Designing a minibinder against a Neisseria ArsR family transcriptional regulator

The target is an ArsR family transcriptional regulator from Neisseria.

Target sequence: MMEDLFAKCNEAVAFLKLLANTNRLAVLCTLLDQRRNVTELAEMTGLPQAATSSQLALLREAGLVNCEVRHRERLYYIADGRVSETIQLLHMFFCVNDNNINDNISD

Starting binder sequence: MSIMEKVAEILWDIAMILELLGSGDISEETIEEMEYYLNRKKELAREIGEILGEEFEKHPKPLYEIFEILEEFIKEAKKLHKKSQ

Predicted complex (target, then binder):
Amino acid sequence: MMEDLFAKCNEAVAFLKLLANTNRLAVLCTLLDQRRNVTELAEMTGLPQAATSSQLALLREAGLVNCEVRHRERLYYIADGRVSETIQLLHMFFCVNDNNINDNISD
Amino acid sequence: MSIMEKVAEILWDIAMILELLGSGDISEETIEEMEYYLNRKKELAREIGEILGEEFEKHPKPLYEIFEILEEFIKEAKKLHKKSQ
Repeated sequence: MMEDLFAKCNEAVAFLKLLANTNRLAVLCTLLDQRRNVTELAEMTGLPQAATSSQLALLREAGLVNCEVRHRERLYYIADGRVSETIQLLHMFFCVNDNNINDNISD
Repeated sequence: MSIMEKVAEILWDIAMILELLGSGDISEETIEEMEYYLNRKKELAREIGEILGEEFEKHPKPLYEIFEILEEFIKEAKKLHKKSQ
């Protein structure tokens, strides 16, 4: 009973801590619609390319993103359906009935 | 502060409450810390609702559902604390 609850809590903690970062949220949002290389992600997030690579390595280590080689470049994509659903739900629930979105998404 | 920054802060504090719950430590100090984080996040969620307007009756519904779940977990931890005394 308590052990099952705490195990589920620990899994949720690890997942939420990976998402509870403004730059990581921005990277994941820019990956919702298409695969992107690190240069595109760095430009879209405003991070230096080395810092963007470090964030991607952390997310890849955790299994939330992965990459493929296409045309001699590395393209990153969301590899965990929970991430895609979470980011989409956050966007939908905050903005689904609002015609005036004041938030800068994915800058 | 952008809405994405506010969301990141809420997710972090929810993670902190869950981490404390998952520690198995039901001491009074830990329970008080969880309540502190939860109360702080209710205020931040109200701020987000003000930014987003009247959709979802001026509050983000998924966050309130998460807050209700966390409140139930904290109540359960309080029950266990009393049994351990």

Every structure and outcome here reflects a computed prediction of the interface, and none comes from a lab measurement.

Trial 1 changes the binder's alanine 8 to leucine and leucine 52 to phenylalanine, and the pair is predicted to weaken binding. Ala8, in helix 1, sits against the target's loop residues Ala20 and Asn21, while Leu52, in helix 2, has no consistent target contact. The mutant cannot be placed reliably on the target. Either larger side chain could be crowding its surroundings, and the starting design remains the incumbent.

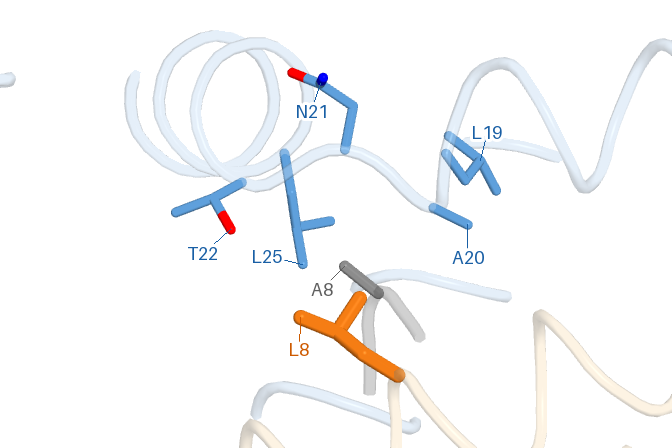
Alanine 8 to leucine near target Ala20 and Asn21, with the old side chain in gray, the new one in orange and target residues in blue. In every panel, a dashed line is a polar contact in that particular model; the description keeps to bonds found in a majority of the models.

Trial 2 combines isoleucine 3 to proline, methionine 4 to isoleucine and alanine 77 to valine. Predicted affinity rises. In helix 1, Ile4 keeps methionine's contacts with target Leu25 and Ala26 and adds Thr22 and Phe94. The other positions go from no regular contact to a light touch, Pro3 on target Phe93 and Phe94, and Val77, in helix 3, on target Met2. A better fit of the branched isoleucine is plausible, but its effect is not isolated. All three mutations carry forward.

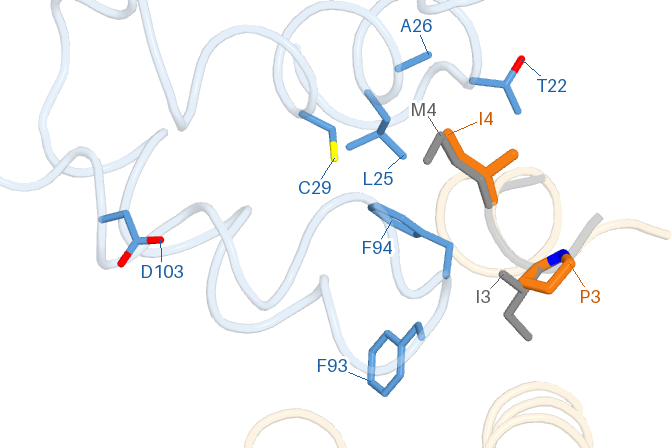
Methionine 4 to isoleucine and isoleucine 3 to proline, with target Thr22, Leu25, Ala26, Phe93 and Phe94.

Trial 3 changes glutamate 19 to lysine and glutamate 55 to glutamine, and the result is expected to be a much weaker binder. Glu19, in helix 1, rests on target Val13 and forms a salt bridge with target Lys17, while Glu55, in helix 3, only brushes target Met92. No dependable bound arrangement emerges for the mutant. Reversing the charge opposite Lys17 is the likelier cause, and the incumbent stays.

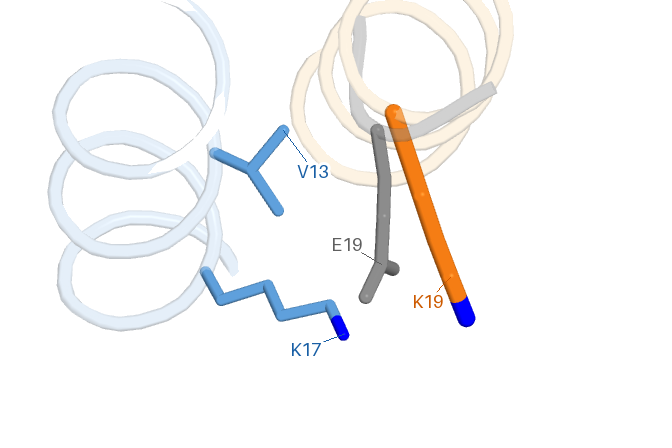
Glutamate 19 to lysine, beside target Val13 and Lys17.

Trial 4 pairs glutamate 55 to glutamine with proline 60 to lysine. This design is predicted to bind far more tightly. Gln55 hydrogen bonds to the backbone of target Met92 and leans on target Val96, and Lys60 grazes target Phe93 where proline had no lasting contact. Binder His59 also gains packing against Phe93, although binder Phe73 loses target Leu5. Glutamine can donate a hydrogen bond that a charged glutamate cannot, and removing proline may let helix 3 form more regularly, so either could contribute. Both join the incumbent.

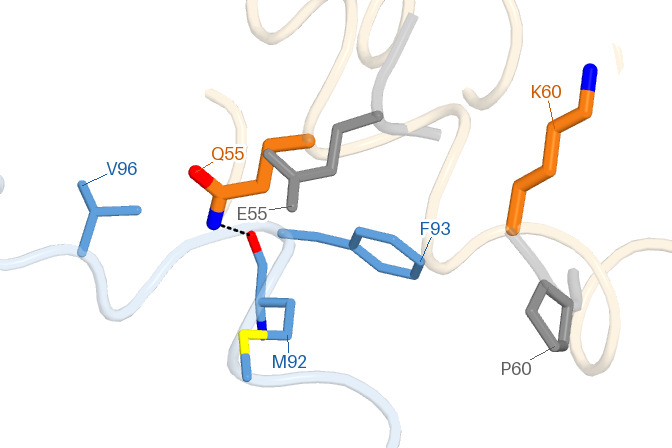
Glutamate 55 to glutamine and proline 60 to lysine, with target Met92, Phe93 and Val96.

Trial 5, histidine 59 to asparagine, leaves predicted affinity about the same. Either side chain reaches from helix 3 to target Met92 and Phe93, and in the mutant binder Leu63 also settles against Phe93. The histidine ring seems dispensable, but with no clear gain the incumbent keeps it.

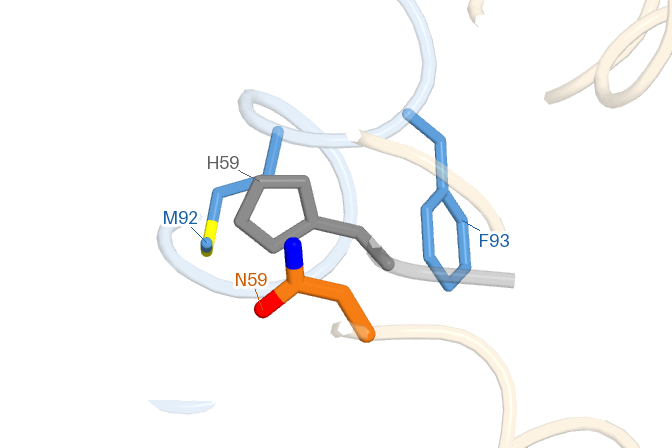
Histidine 59 to asparagine, next to target Met92 and Phe93.

Trial 6 makes glutamate 19 to lysine alone, and the predicted effect is strongly negative. The acid that paired with target Lys17 is gone, and the binder finds no convincing position. This mutation could therefore account for trial 3 without help from its partner. Glu19 stays.

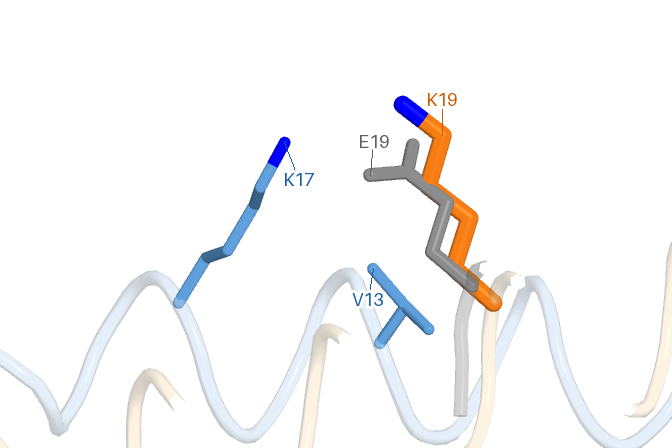
Glutamate 19 to lysine, with target Val13 and Lys17.

In trial 7, leucine 52 to phenylalanine is predicted to weaken binding greatly. In the current incumbent, Leu52 lies against target Phe93, and with phenylalanine there the complex becomes uncertain. Both residues are hydrophobic, so the trouble is probably the size and rigidity of the ring. Leucine is retained. The result also means that trial 1 cannot be taken as a verdict on leucine at binder position 8.

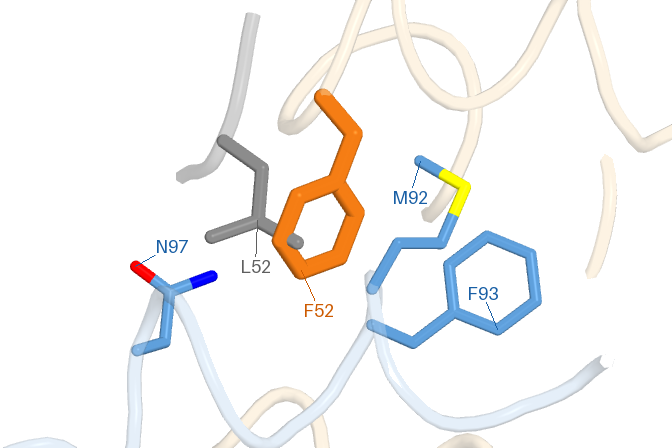
Leucine 52 to phenylalanine, near target Met92, Phe93 and Asn97.

Trial 8 changes lysine 41 to isoleucine and is predicted to strengthen binding. Neither side chain at this helix 2 position makes a consistent target contact, so the contacts do not explain the gain. Isoleucine might improve packing within the binder itself. It becomes part of the incumbent.

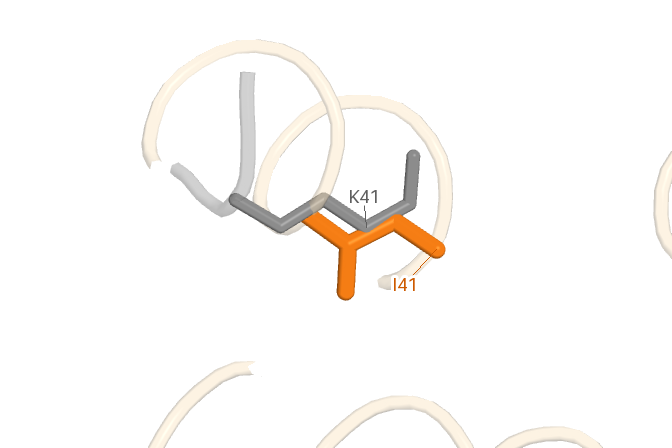
Lysine 41 to isoleucine, with no target residue near enough to show.

Trial 9 takes leucine 11 to glutamate, and predicted affinity falls sharply. Leu11 projects from helix 1 into a hydrophobic patch made of target Leu19, Ala20, Leu25 and Leu90. The mutant has no reliable placement, probably because burying a carboxylate there strips away its water and offers no compensating charge. The mutation is dropped.

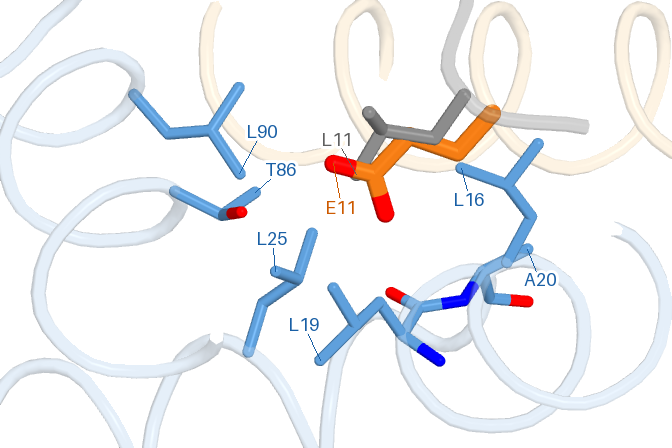
Leucine 11 to glutamate, among target Leu16, Leu19, Ala20, Leu25 and Leu90.

Trial 10, leucine 63 to asparagine, is expected to give a far weaker binder. Leu63, in helix 3, only skims target Leu90 and Phe93. Asn63 sits against Phe93, and their backbones form a hydrogen bond. However, the binder shifts, and its Val7, His59 and Pro62 lose their packing with target Phe94, Phe93 and Leu89, respectively. Those losses appear to outweigh the new bond, and the incumbent stands.

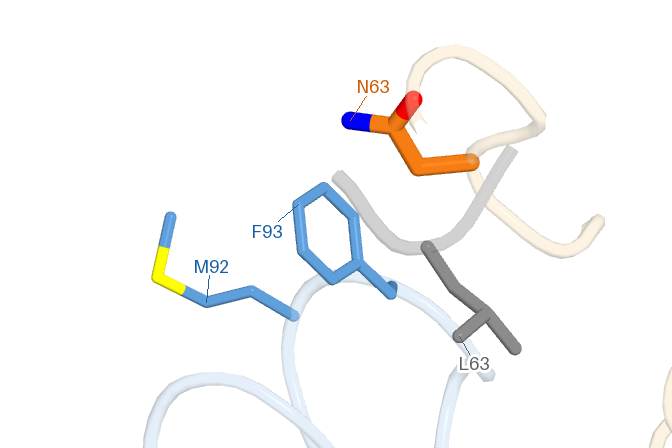
Leucine 63 to asparagine near target Met92 and Phe93, with the old binder overlaid on the new pose.

Trial 11 combines methionine 16 to glutamate with histidine 59 to asparagine, and the predicted effect is roughly neutral. Met16, in helix 1, has no regular target partner, whereas Glu16 forms a salt bridge with target Lys17. Binder Ala15 also gains contact with that lysine, and Asn59 preserves the packing with target Met92 and Phe93. Another acid may add little when binder Glu19 already pairs with Lys17. Neither mutation is kept.

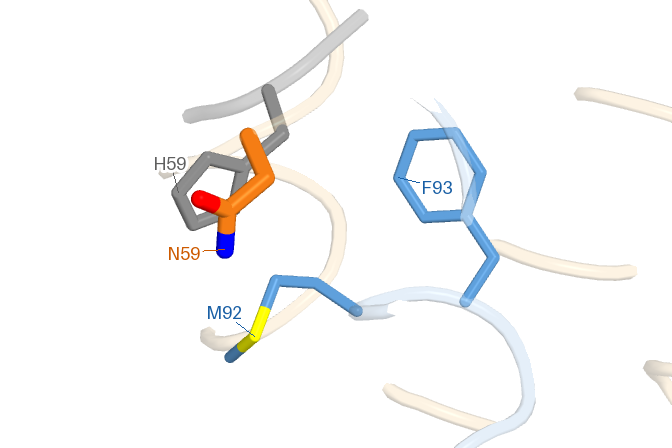
Histidine 59 to asparagine, with target Met92 and Phe93.

Trial 12 puts glutamate 19 to lysine together with histidine 59 to asparagine. The design is predicted to bind much more weakly. Here the contacts can be read: Lys19 still touches target Val13, but its positive charge lies close to target Lys17. Asn59 keeps histidine's contacts, and binder Gln55 gains packing against target Met92. Given trials 5 and 6, trading attraction for repulsion at position 19 is the likely cause. The incumbent is unchanged.

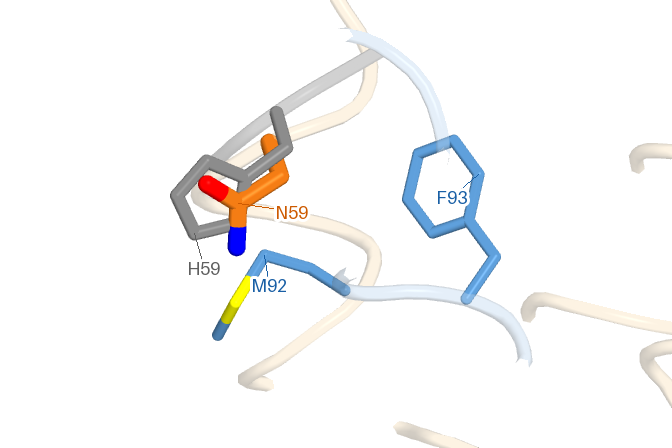
Target Met92 and Phe93 beside the mutation of histidine 59 to asparagine.

Trial 13 makes glutamate 19 to lysine, isoleucine 26 to valine and histidine 59 to asparagine, and predicted affinity falls steeply. Binder position 26 lies in a loop and has no persistent target contact with either side chain. Asn59 and Gln55 behave as in trial 12. Lys19 again approaches target Lys17 and now also lacks the packing with target Val13. The smaller loop residue does not appear to offset the charge clash, and the set is discarded.

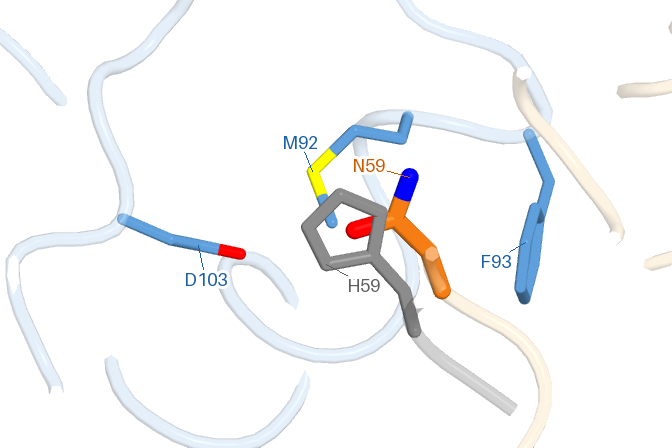
Histidine 59 to asparagine, with target Met92, Phe93 and Asp103.

Trial 14 combines glutamate 19 to lysine, isoleucine 48 to leucine and histidine 81 to arginine. The predicted effect is strongly negative. Lys19 rests on target Val13 and faces the like charge of Lys17. In helix 2, Leu48 loses isoleucine's faint contact with target Phe93, while position 81, in helix 3, engages the target neither before nor after. Binder Val7 also loses target Leu90. The charge reversal could explain the outcome, leaving the other mutations' own effects unknown. None carries forward.

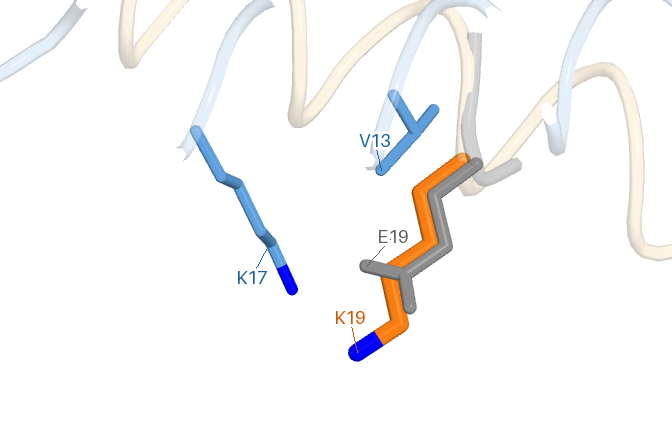
Glutamate 19 to lysine, opposite target Val13 and Lys17.

Trial 15 changes glutamate 5 to lysine, leucine 11 to phenylalanine and glutamate 19 to arginine, which together are predicted to weaken binding greatly. All three alter helix 1 contacts: Glu5 with target Thr22, Leu11 with the hydrophobic patch, and Glu19 with target Val13 and Lys17. No trustworthy complex results. Arginine presumably repels Lys17 as lysine would, and phenylalanine may overfill the patch, but their shares cannot be separated. The incumbent holds.

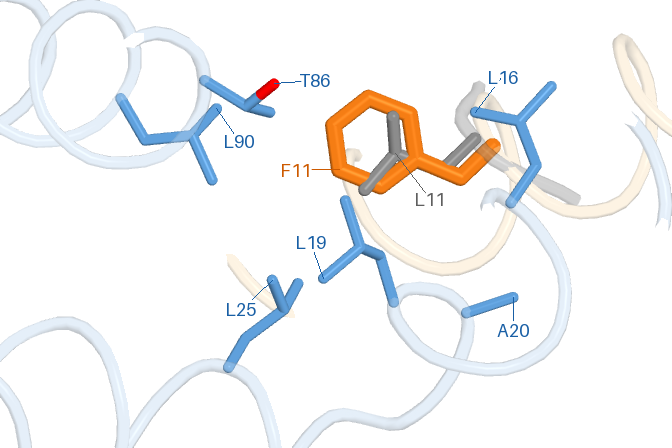
Leucine 11 to phenylalanine, among target Leu16, Leu19, Ala20, Leu25 and Leu90.

With glycine 22 to glutamate in trial 16, the design is predicted to bind far more weakly. Gly22, in helix 1, lightly touches target Phe6 and Cys9, whereas Glu22 lies against target Asn10. That change alone hardly explains so large an effect, though a long, charged side chain may fit poorly where glycine allows a close approach. Glycine stays.

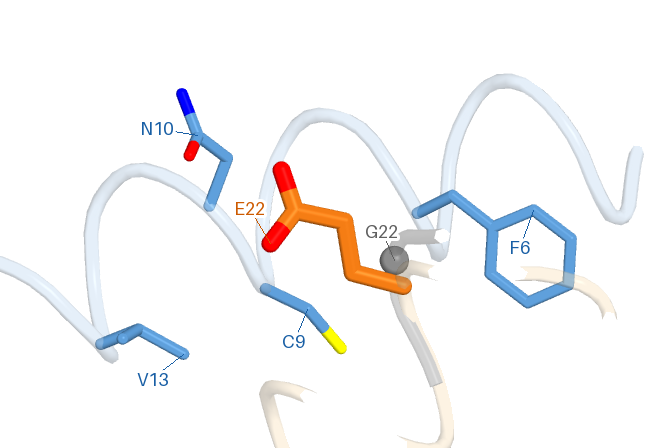
Glycine 22 to glutamate, with target Phe6, Cys9, Asn10 and Val13.

The best design overall is the incumbent from trial 8, which is expected to be a much stronger binder than the start and has a confidently predicted interface. It carries Pro3, Ile4, Ile41, Gln55, Lys60 and Val77.

Final binder sequence: MSPIEKVAEILWDIAMILELLGSGDISEETIEEMEYYLNRIKELAREIGEILGEQFEKHKKPLYEIFEILEEFIKEVKKLHKKSQ

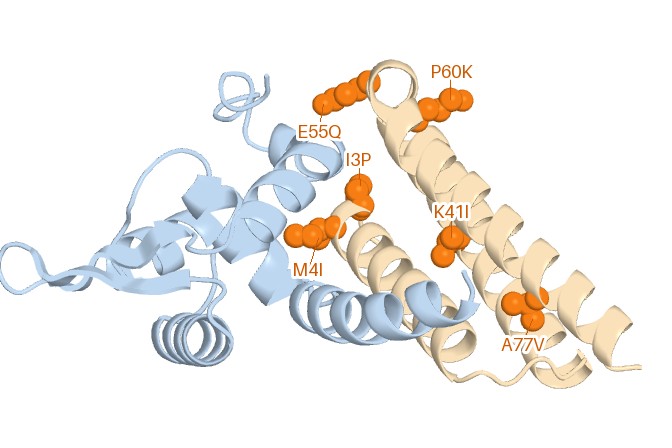
The final complex, with the target in pale blue, the binder in pale orange and the side chains that differ from the start as orange spheres.

For this target, the predictions favor a largely hydrophobic face on binder helix 1. Ile4, Val7 and Leu11 cover the surface around target Leu25, Leu90 and Phe94, while binder Ala8, Trp12, Ile14 and Ala15 follow the target from Val13 to Asn21. Beside that face, the best supported preference is for glutamate at binder position 19, paired with target Lys17.

Around target Met92 and Phe93, the predictions favor packing from binder Leu52 and Phe56, histidine or asparagine at 59, and a backbone hydrogen bond from Gln55, whose benefit appears together with Lys60. Binder Pro62 adds contact with target Leu89. Isoleucine at 41 and leucine at 63 are also preferred, despite little or no direct contact. The changes the predictions argue against in the binder are a positive charge at 19, glutamate at 11 or 22, phenylalanine at 52 and asparagine at 63.